User: What chemical problem does this site pose for a binder?

Advisor: The target, a DUF3168 domain-containing protein from Hyphomicrobiales, presents strands with exposed hydrophobic side chains, bordered by acidic and basic residues. A binder has to cover the greasy part while accommodating the charges around it. The structures and binding effects discussed here are computed, and however believable, none is a measurement.

User: Here is the target sequence: MAGAEYELQKAMDTVLKADAALAGLVAGRIYDRVPPSAKYPYIQIGEGNAVSDRMDCLRSWTVYASIHVWSIDVGFGEAKRIMGAVDDCLDGAALQLETLRLIFCISYKSQVFRDADGLTSHGIVEFRAVIEKRTA

And here is the starting design, a 93-residue minibinder: SYLEEIKKDPELRKFFKYFIFILERLEELEEEEPSEKEIEKVKRHIRVIIKAAKKSMGPEKFDEKKLKNFERLLIEKGYEEFIEVVEEAFNSN

Folding the sequences together gives this model.
């Protein structure tokens, strides 16, 4: 269970950090744990969860993962541009997992809203992936 | 009945799972007022999911009868507009 979620998050981190459009937008500020001194804008790889596929026993999982975008620019433009770049590089991507095999990964929901402080834009791009054990 | 066949056959259950993923995406599209961009994104996802199903199950299990049953379900739920992309994905290599 934790293996599929971990491998997906690690693969997403690798792809996001390698993407040229995101490098221009967030300057490498892509975090699992956001440092207290993090500068805007940045991307946070959120905690996901995995649900075992009951019909395929312990060979297959549906994994949900979210990518969070944080911006203090006026309006939602910067957040939306970053969310678009995240979507462009991960949606339908053939992510290389460490020990498991990705069947597909799609983004199925995104939203942006003003945070409680009235200043910060918070974007969320949600992904659904199906992952299974590799055949020998 | 078709439900009884699905319950008895692990590969049919796996195939039905992929149809549920497609239906979930279509239902999620309905919850929002969809732009043309969002509709085209769902069409891309249908292609991705069907390709994954074909790869996972192998060509022997991926037949015209399953396609027809799924198309009937799409029509019943008001998703006729997506039949063309489903057929294209089923017939592509």
């Amino acid at each position: 269970m934790a293996g599929a979620e971990y491998e997906l998050q690690k693969a997403m981190d690798t792809v996001l950090k390698a993407d040229a459009a995101l490098a221009g937008l967030v300057a490498g500020r892509i975090y699992d744990r956001v440092p207290p001194s993090a500068k805007y804008p940045y991307i946070q790889i959120g905690e996901g969860n995995a649900v075992s596929d009951r019909m395929d026993c312990l060979r297959s999982w549906t994994v949900y993962a979210s990518i969070h975008v944080w911006s203090i620019d006026v309006g939602f433009g910067e957040a939306k541009r970053i969310m678009g770049a995240v979507d462009d590089c991960l949606d339908g991507a053939a992510l290389q997992l460490e020990t498991l095999r990705l069947i597909f990964c799609i983004s199925y929901k995104s939203q942006v809203f003003r945070d409680a402080d009235g200043l910060t834009s918070h974007g969320i791009v949600e992904f659904r992936a199906v992952i299974e054990k590799r055949t020998a | 009945s078709y439900l009884e066949e699905i319950k008895k056959d692990p590969e049919l259950r796996k195939f039905f799972k992929y149809f549920i993923f497609i239906l979930e995406r279509l239902e999620e599209l309905e919850e929002e007022e969809p732009s043309e961009k969002e509709i085209e994104k769902v069409k891309r996802h249908i292609r991705v999911i069907i390709k994954a199903a074909k790869k996972s199950m192998g060509p022997e299990k991926f037949d015209e009868k399953k396609l027809k049953n799924f198309e009937r379900l799409l029509i019943e739920k008001g998703y006729e507009e997506f039949i063309e992309v489903v057929e294209e994905a089923f017939n592509s290599n």

How do they meet?

Advisor: Through the binder's second and third helices. Its Y18, F21, V48 and I49 gather around target F104, while its R25 and H45 lie against target I106. Binder K17, K41 and R44 form salt bridges with target D53, D87 and D91, respectively, and binder E24 and E28 both pair with target R128. Each design is compared with the incumbent, the best so far.

User: What does I49→Y do in the binder's third helix?

Advisor: Predicted binding is reduced. Tyrosine keeps the contact with target F104 and reaches I106, as binder V48 now does too. However, binder R25 leaves I106, H45 stops resting against target D91, and E28 loses its salt bridge to target R128. The bulkier ring may unsettle its neighbors, so I49 stays.

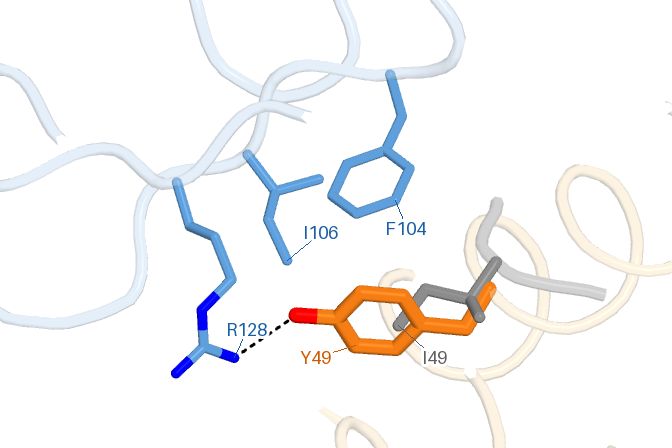
I49→Y with target F104, I106 and R128; in close-ups, the old side chain is gray, the new one orange and target residues blue. These views use one predicted model apiece and draw its polar contacts as dashes; the text counts only contacts that most of the models share.

User: And F21→L, in the second helix?

Advisor: Predicted binding is essentially unchanged. Phenylalanine spans target F104, R128 and V130, whereas leucine touches only F104, and binder R25 slips off target I106. The ring's wider reach seems dispensable, but with no gain the incumbent stands.

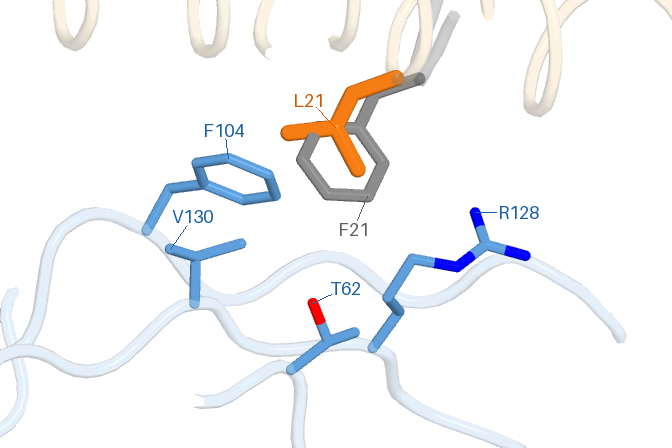
F21→L beside target T62, F104, R128 and V130.

User: What about a charge there, F21→E?

Advisor: This design is a poorer predicted binder. Glutamate still touches target F104 and forms a salt bridge with R128, but gives up V130. Binder K17 gains contacts with target S60 and V130, while V48 loses F104, H45 loses its packing against D91, and R25 sits near the similarly charged R128. Burying a carboxylate beside F104 may cost more than the bridge returns.

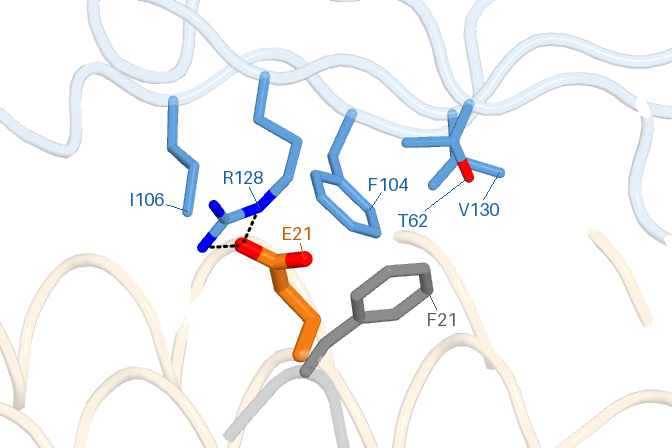
F21→E among target T62, F104, I106, R128 and V130.

User: Suppose R25→M, K41→F and S56→E are made together.

Advisor: The design is far less likely to bind, by the model, and has no reliable placement on the target. In the incumbent, R25 lies along target I106 and Y108 and hydrogen-bonds to the Y108 backbone, K41 bonds with D87 and S107, and S56 only grazes E132. Losing the polar anchors at 25 and 41 could explain it, but the mutations cannot be judged separately.

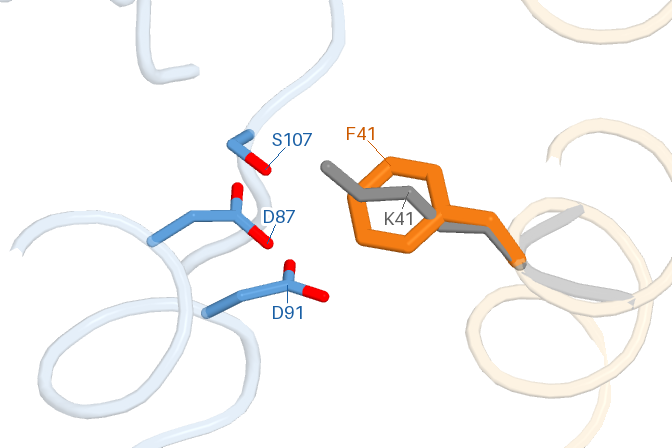
K41→F, with the variant laid onto the earlier design's pose, near target D87, D91 and S107.

User: How does E24→S fare in the second helix?

Advisor: It leaves predicted binding about level. The salt bridge to target R128 disappears, and serine makes no lasting contact. Binder E28 also pairs with that arginine, which may make E24 redundant.

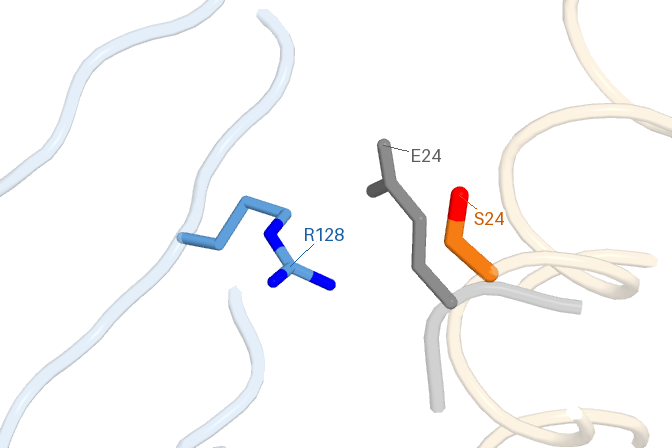
E24→S next to target R128.

User: What happens with R25→Q, E28→K and A52→L?

Advisor: Together they are predicted to weaken binding greatly, and no dependable complex emerges. They replace the arginine lying along target I106 and Y108, reverse the charge paired with R128, and enlarge a third-helix alanine that touches I103. Lost bonding, repulsion or crowding could each contribute, so the incumbent remains.

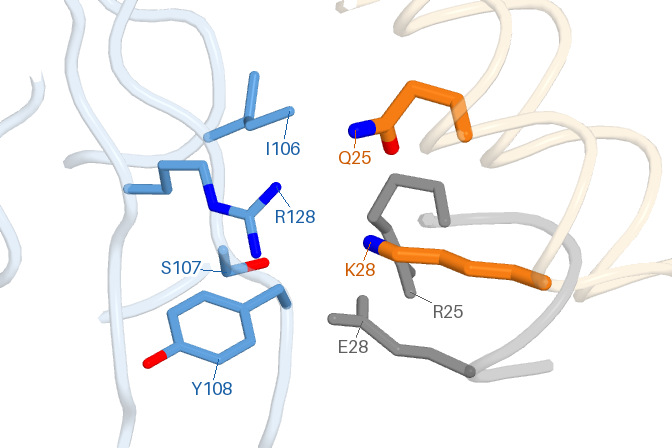
R25→Q and E28→K with target I106, S107, Y108 and R128.

User: Back at position 21, what does F21→N give?

Advisor: Predicted binding hardly moves. Asparagine keeps target F104, drops V130 and hydrogen-bonds to R128. Binder K17 picks up target S60 and V130, and binder S56 bonds to E132. Since leucine and asparagine are tolerated and glutamate is not, neutrality may matter more here than aromaticity. F21 stays.

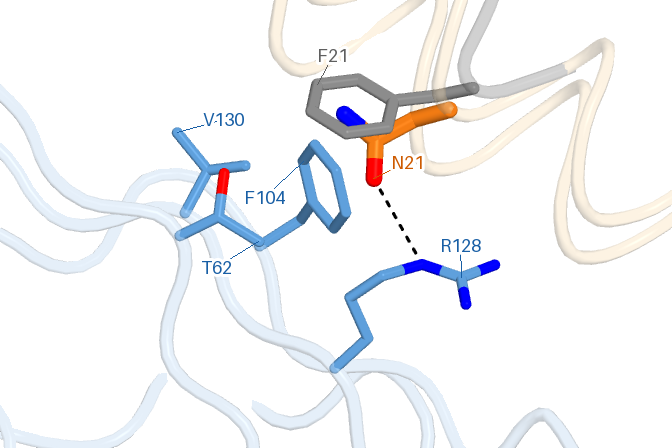
F21→N alongside target T62, F104, R128 and V130.

User: And V48→I, in the third helix?

Advisor: Predicted binding is improved, and this design becomes the incumbent. Valine touches target F104, while isoleucine reaches both F104 and I106. One extra carbon probably covers more hydrophobic surface without demanding much room.

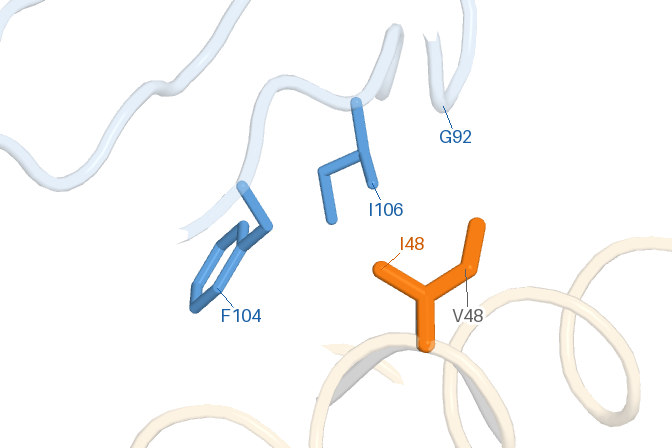
V48→I near target G92, F104 and I106.

User: What comes of K17→M, K41→D and I48→M?

Advisor: The result is a much poorer predicted binder, whose position on the target is uncertain. In the incumbent, K17 pairs with target D53 and E132 and hydrogen-bonds to S60, K41 engages D87 and S107, and I48 covers F104 and I106. An aspartate facing D87 is a plausible source of repulsion, though no mutation is isolated.

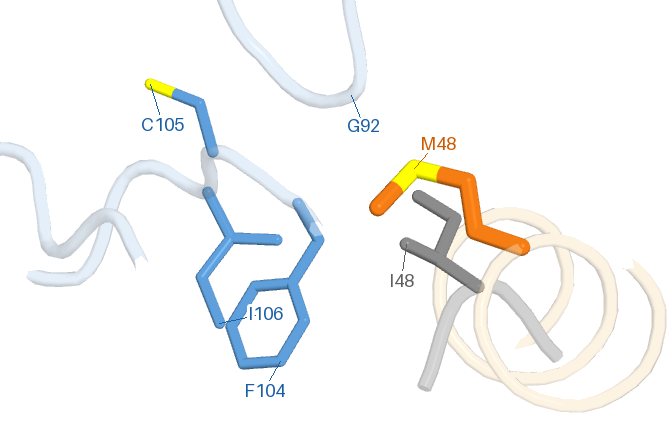
I48→M with target G92, F104, C105 and I106.

User: Does F19→A matter?

Advisor: Predicted binding stays much the same. Neither side chain at this second-helix position makes persistent contact with the target, so the interface has little to lose. The mutation is not kept.

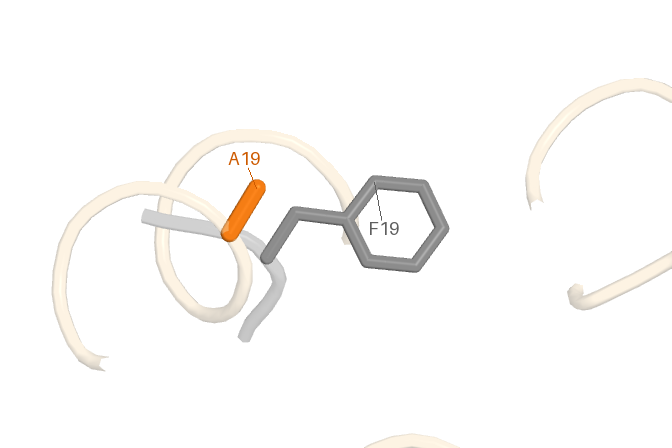
F19→A, with no target residue close enough to be drawn.

User: How about E28→Q, I48→W and I49→M?

Advisor: By the model, this combination is less likely to bind. Q28 trades the salt bridge with target R128 for a hydrogen bond to the Y108 backbone. W48 rests against target G92 instead of F104 and I106, while M49 still touches F104. Tryptophan may be too large for the isoleucine's place, but the lost bridge could matter too.

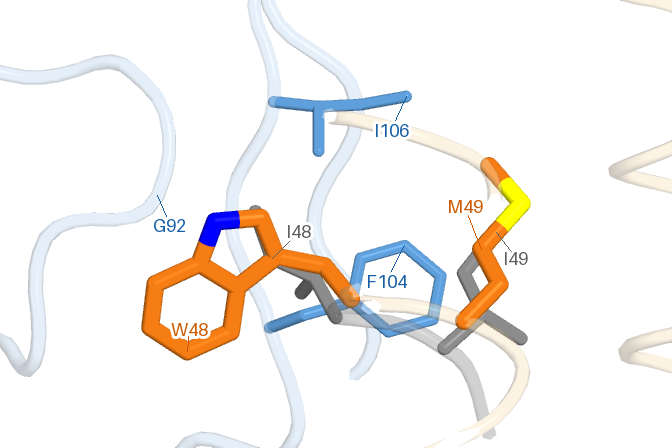
I48→W and I49→M beside target G92, F104 and I106.

User: What does S56→E do alone?

Advisor: It is predicted to strengthen binding, and joins I48 in the incumbent. In the third helix, serine only brushes target R101. Glutamate forms a salt bridge with it and lies against I103, apparently outweighing the nearby negative charge of target E132. Its earlier appearance alongside R25→M and K41→F was thus a poor guide to its own effect.

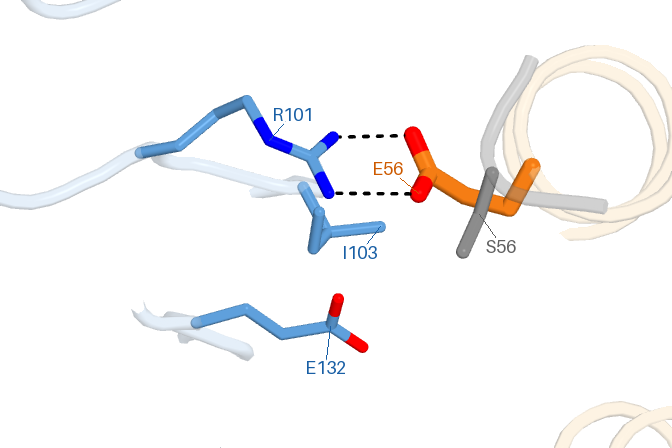
S56→E with target R101, I103 and E132.

User: And R44→K, in the same helix?

Advisor: There is no appreciable change in predicted binding. In this incumbent, arginine only skims target D91, while lysine forms a salt bridge with it. Both offer a positive charge, and an exposed ion pair may add little, so R44 stays.

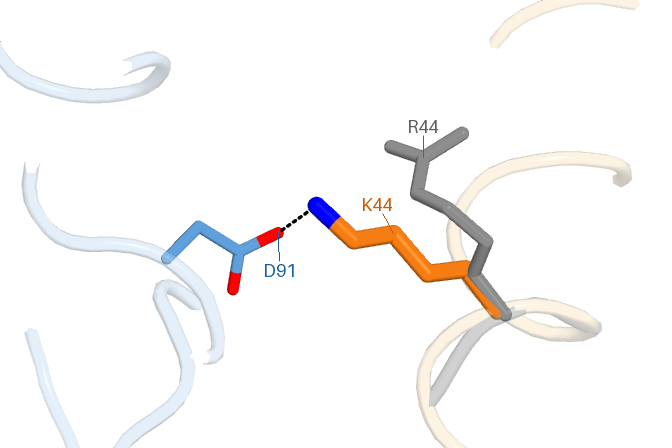
R44→K near target D91.

User: What follows from E28→R, in the second helix?

Advisor: Predicted binding is reduced. The salt bridge to target R128 goes, and arginine settles against Y108 and K109, close to the lysine's positive charge. Binder Y18 gains target F104, but R25 loses I106. This basic edge appears to suit an acid better, and E28 is retained.

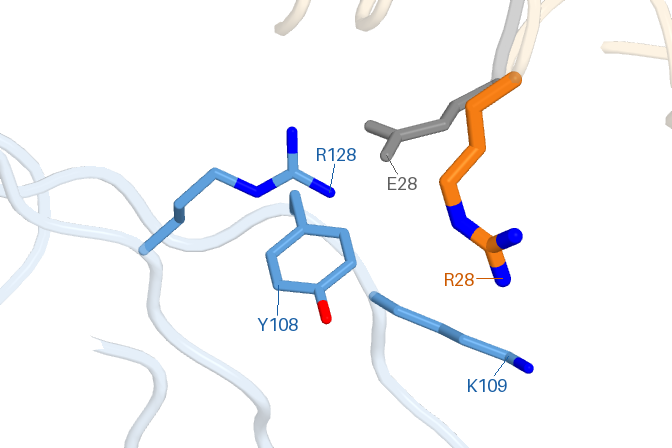
E28→R among target Y108, K109 and R128.

User: What about R13→L, K17→N and E24→L, all in that helix?

Advisor: This design is a better predicted binder and becomes the incumbent. R13 rested against target M55, which L13 hardly reaches. N17 gives up the salt bridges to target D53 and E132, merely grazing D53, and L24 keeps the packing against R128 without the charge pairing. Meanwhile binder K14 pairs with E132, Y18 gains F104, and F21 gains T62. The helix may sit better, but no single mutation can take the credit.

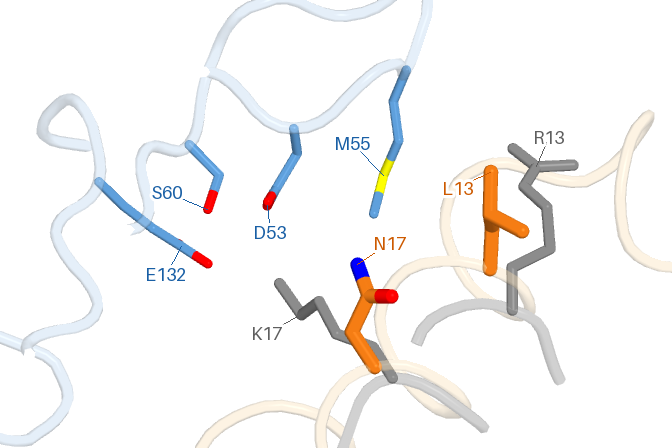
K17→N and R13→L with target D53, M55, S60 and E132.

User: How does E32→K compare?

Advisor: Predicted binding is about the same, so the incumbent stands. This second-helix glutamate has only a glancing contact with target K109, and lysine holds no regular contact. The position seems too peripheral for its charge to count.

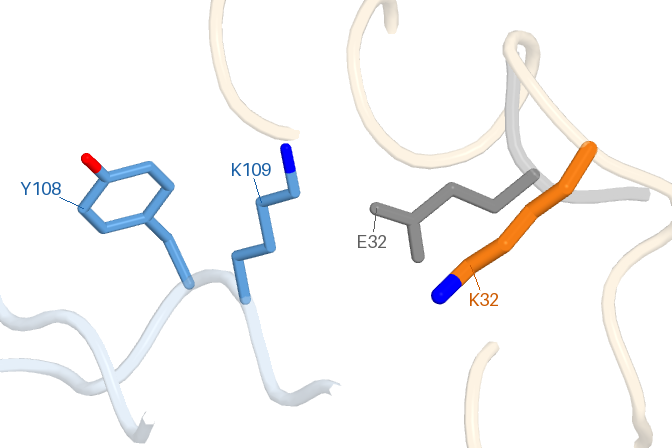
E32→K near target Y108 and K109.

User: And L24→Q?

Advisor: The design is about as likely to bind, by the model, and L24 stays. Glutamine lies against target R128 as leucine does. Binder Y18 loses target F104, and F21 loses T62 and R128, yet those losses do not show in the outcome, which cautions against crediting such contacts for the earlier gain.

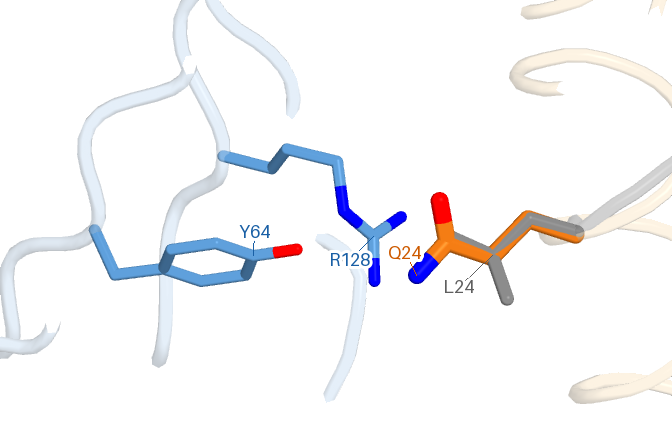
L24→Q beside target Y64 and R128.

User: Which design is best overall?

Advisor: The one carrying R13→L, K17→N, E24→L, V48→I and S56→E. It is a far better predicted binder than the start, with a confidently modelled interface.

Its sequence is: SYLEEIKKDPELLKFFNYFIFILLRLEELEEEEPSEKEIEKVKRHIRIIIKAAKKEMGPEKFDEKKLKNFERLLIEKGYEEFIEVVEEAFNSN

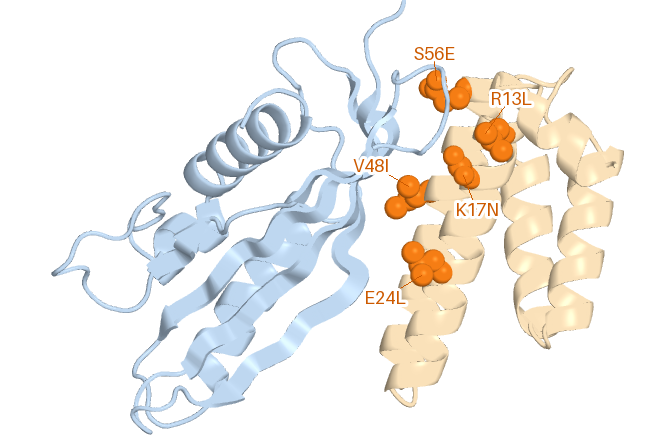
The final complex, with the target pale blue, the binder pale orange and side chains that differ from the start as orange spheres.

User: So what does this target want from a binder?

Advisor: The predictions favor moderately sized hydrophobic side chains over target F104 and I106, with isoleucine at binder positions 48 and 49, flanked by Y18 and H45. Position 21 accepts phenylalanine, leucine or asparagine, while position 24 seems permissive.

Around that center, they favor complementary charges: glutamate at 56 for target R101 and at 28 for R128, and a basic residue at 44 for D91. Binder K14 pairs with target E132, K41 with D87, and R25 lies along I106 and Y108. Keeping R25 and K41 looks prudent, although they were only replaced alongside other mutations.

The predictions argue against glutamate at 21, arginine at 28 and tyrosine at 49, and less certainly against tryptophan at 48. A new salt bridge does not guarantee better predicted binding, since its value seems to depend on what surrounds it and which contacts it displaces.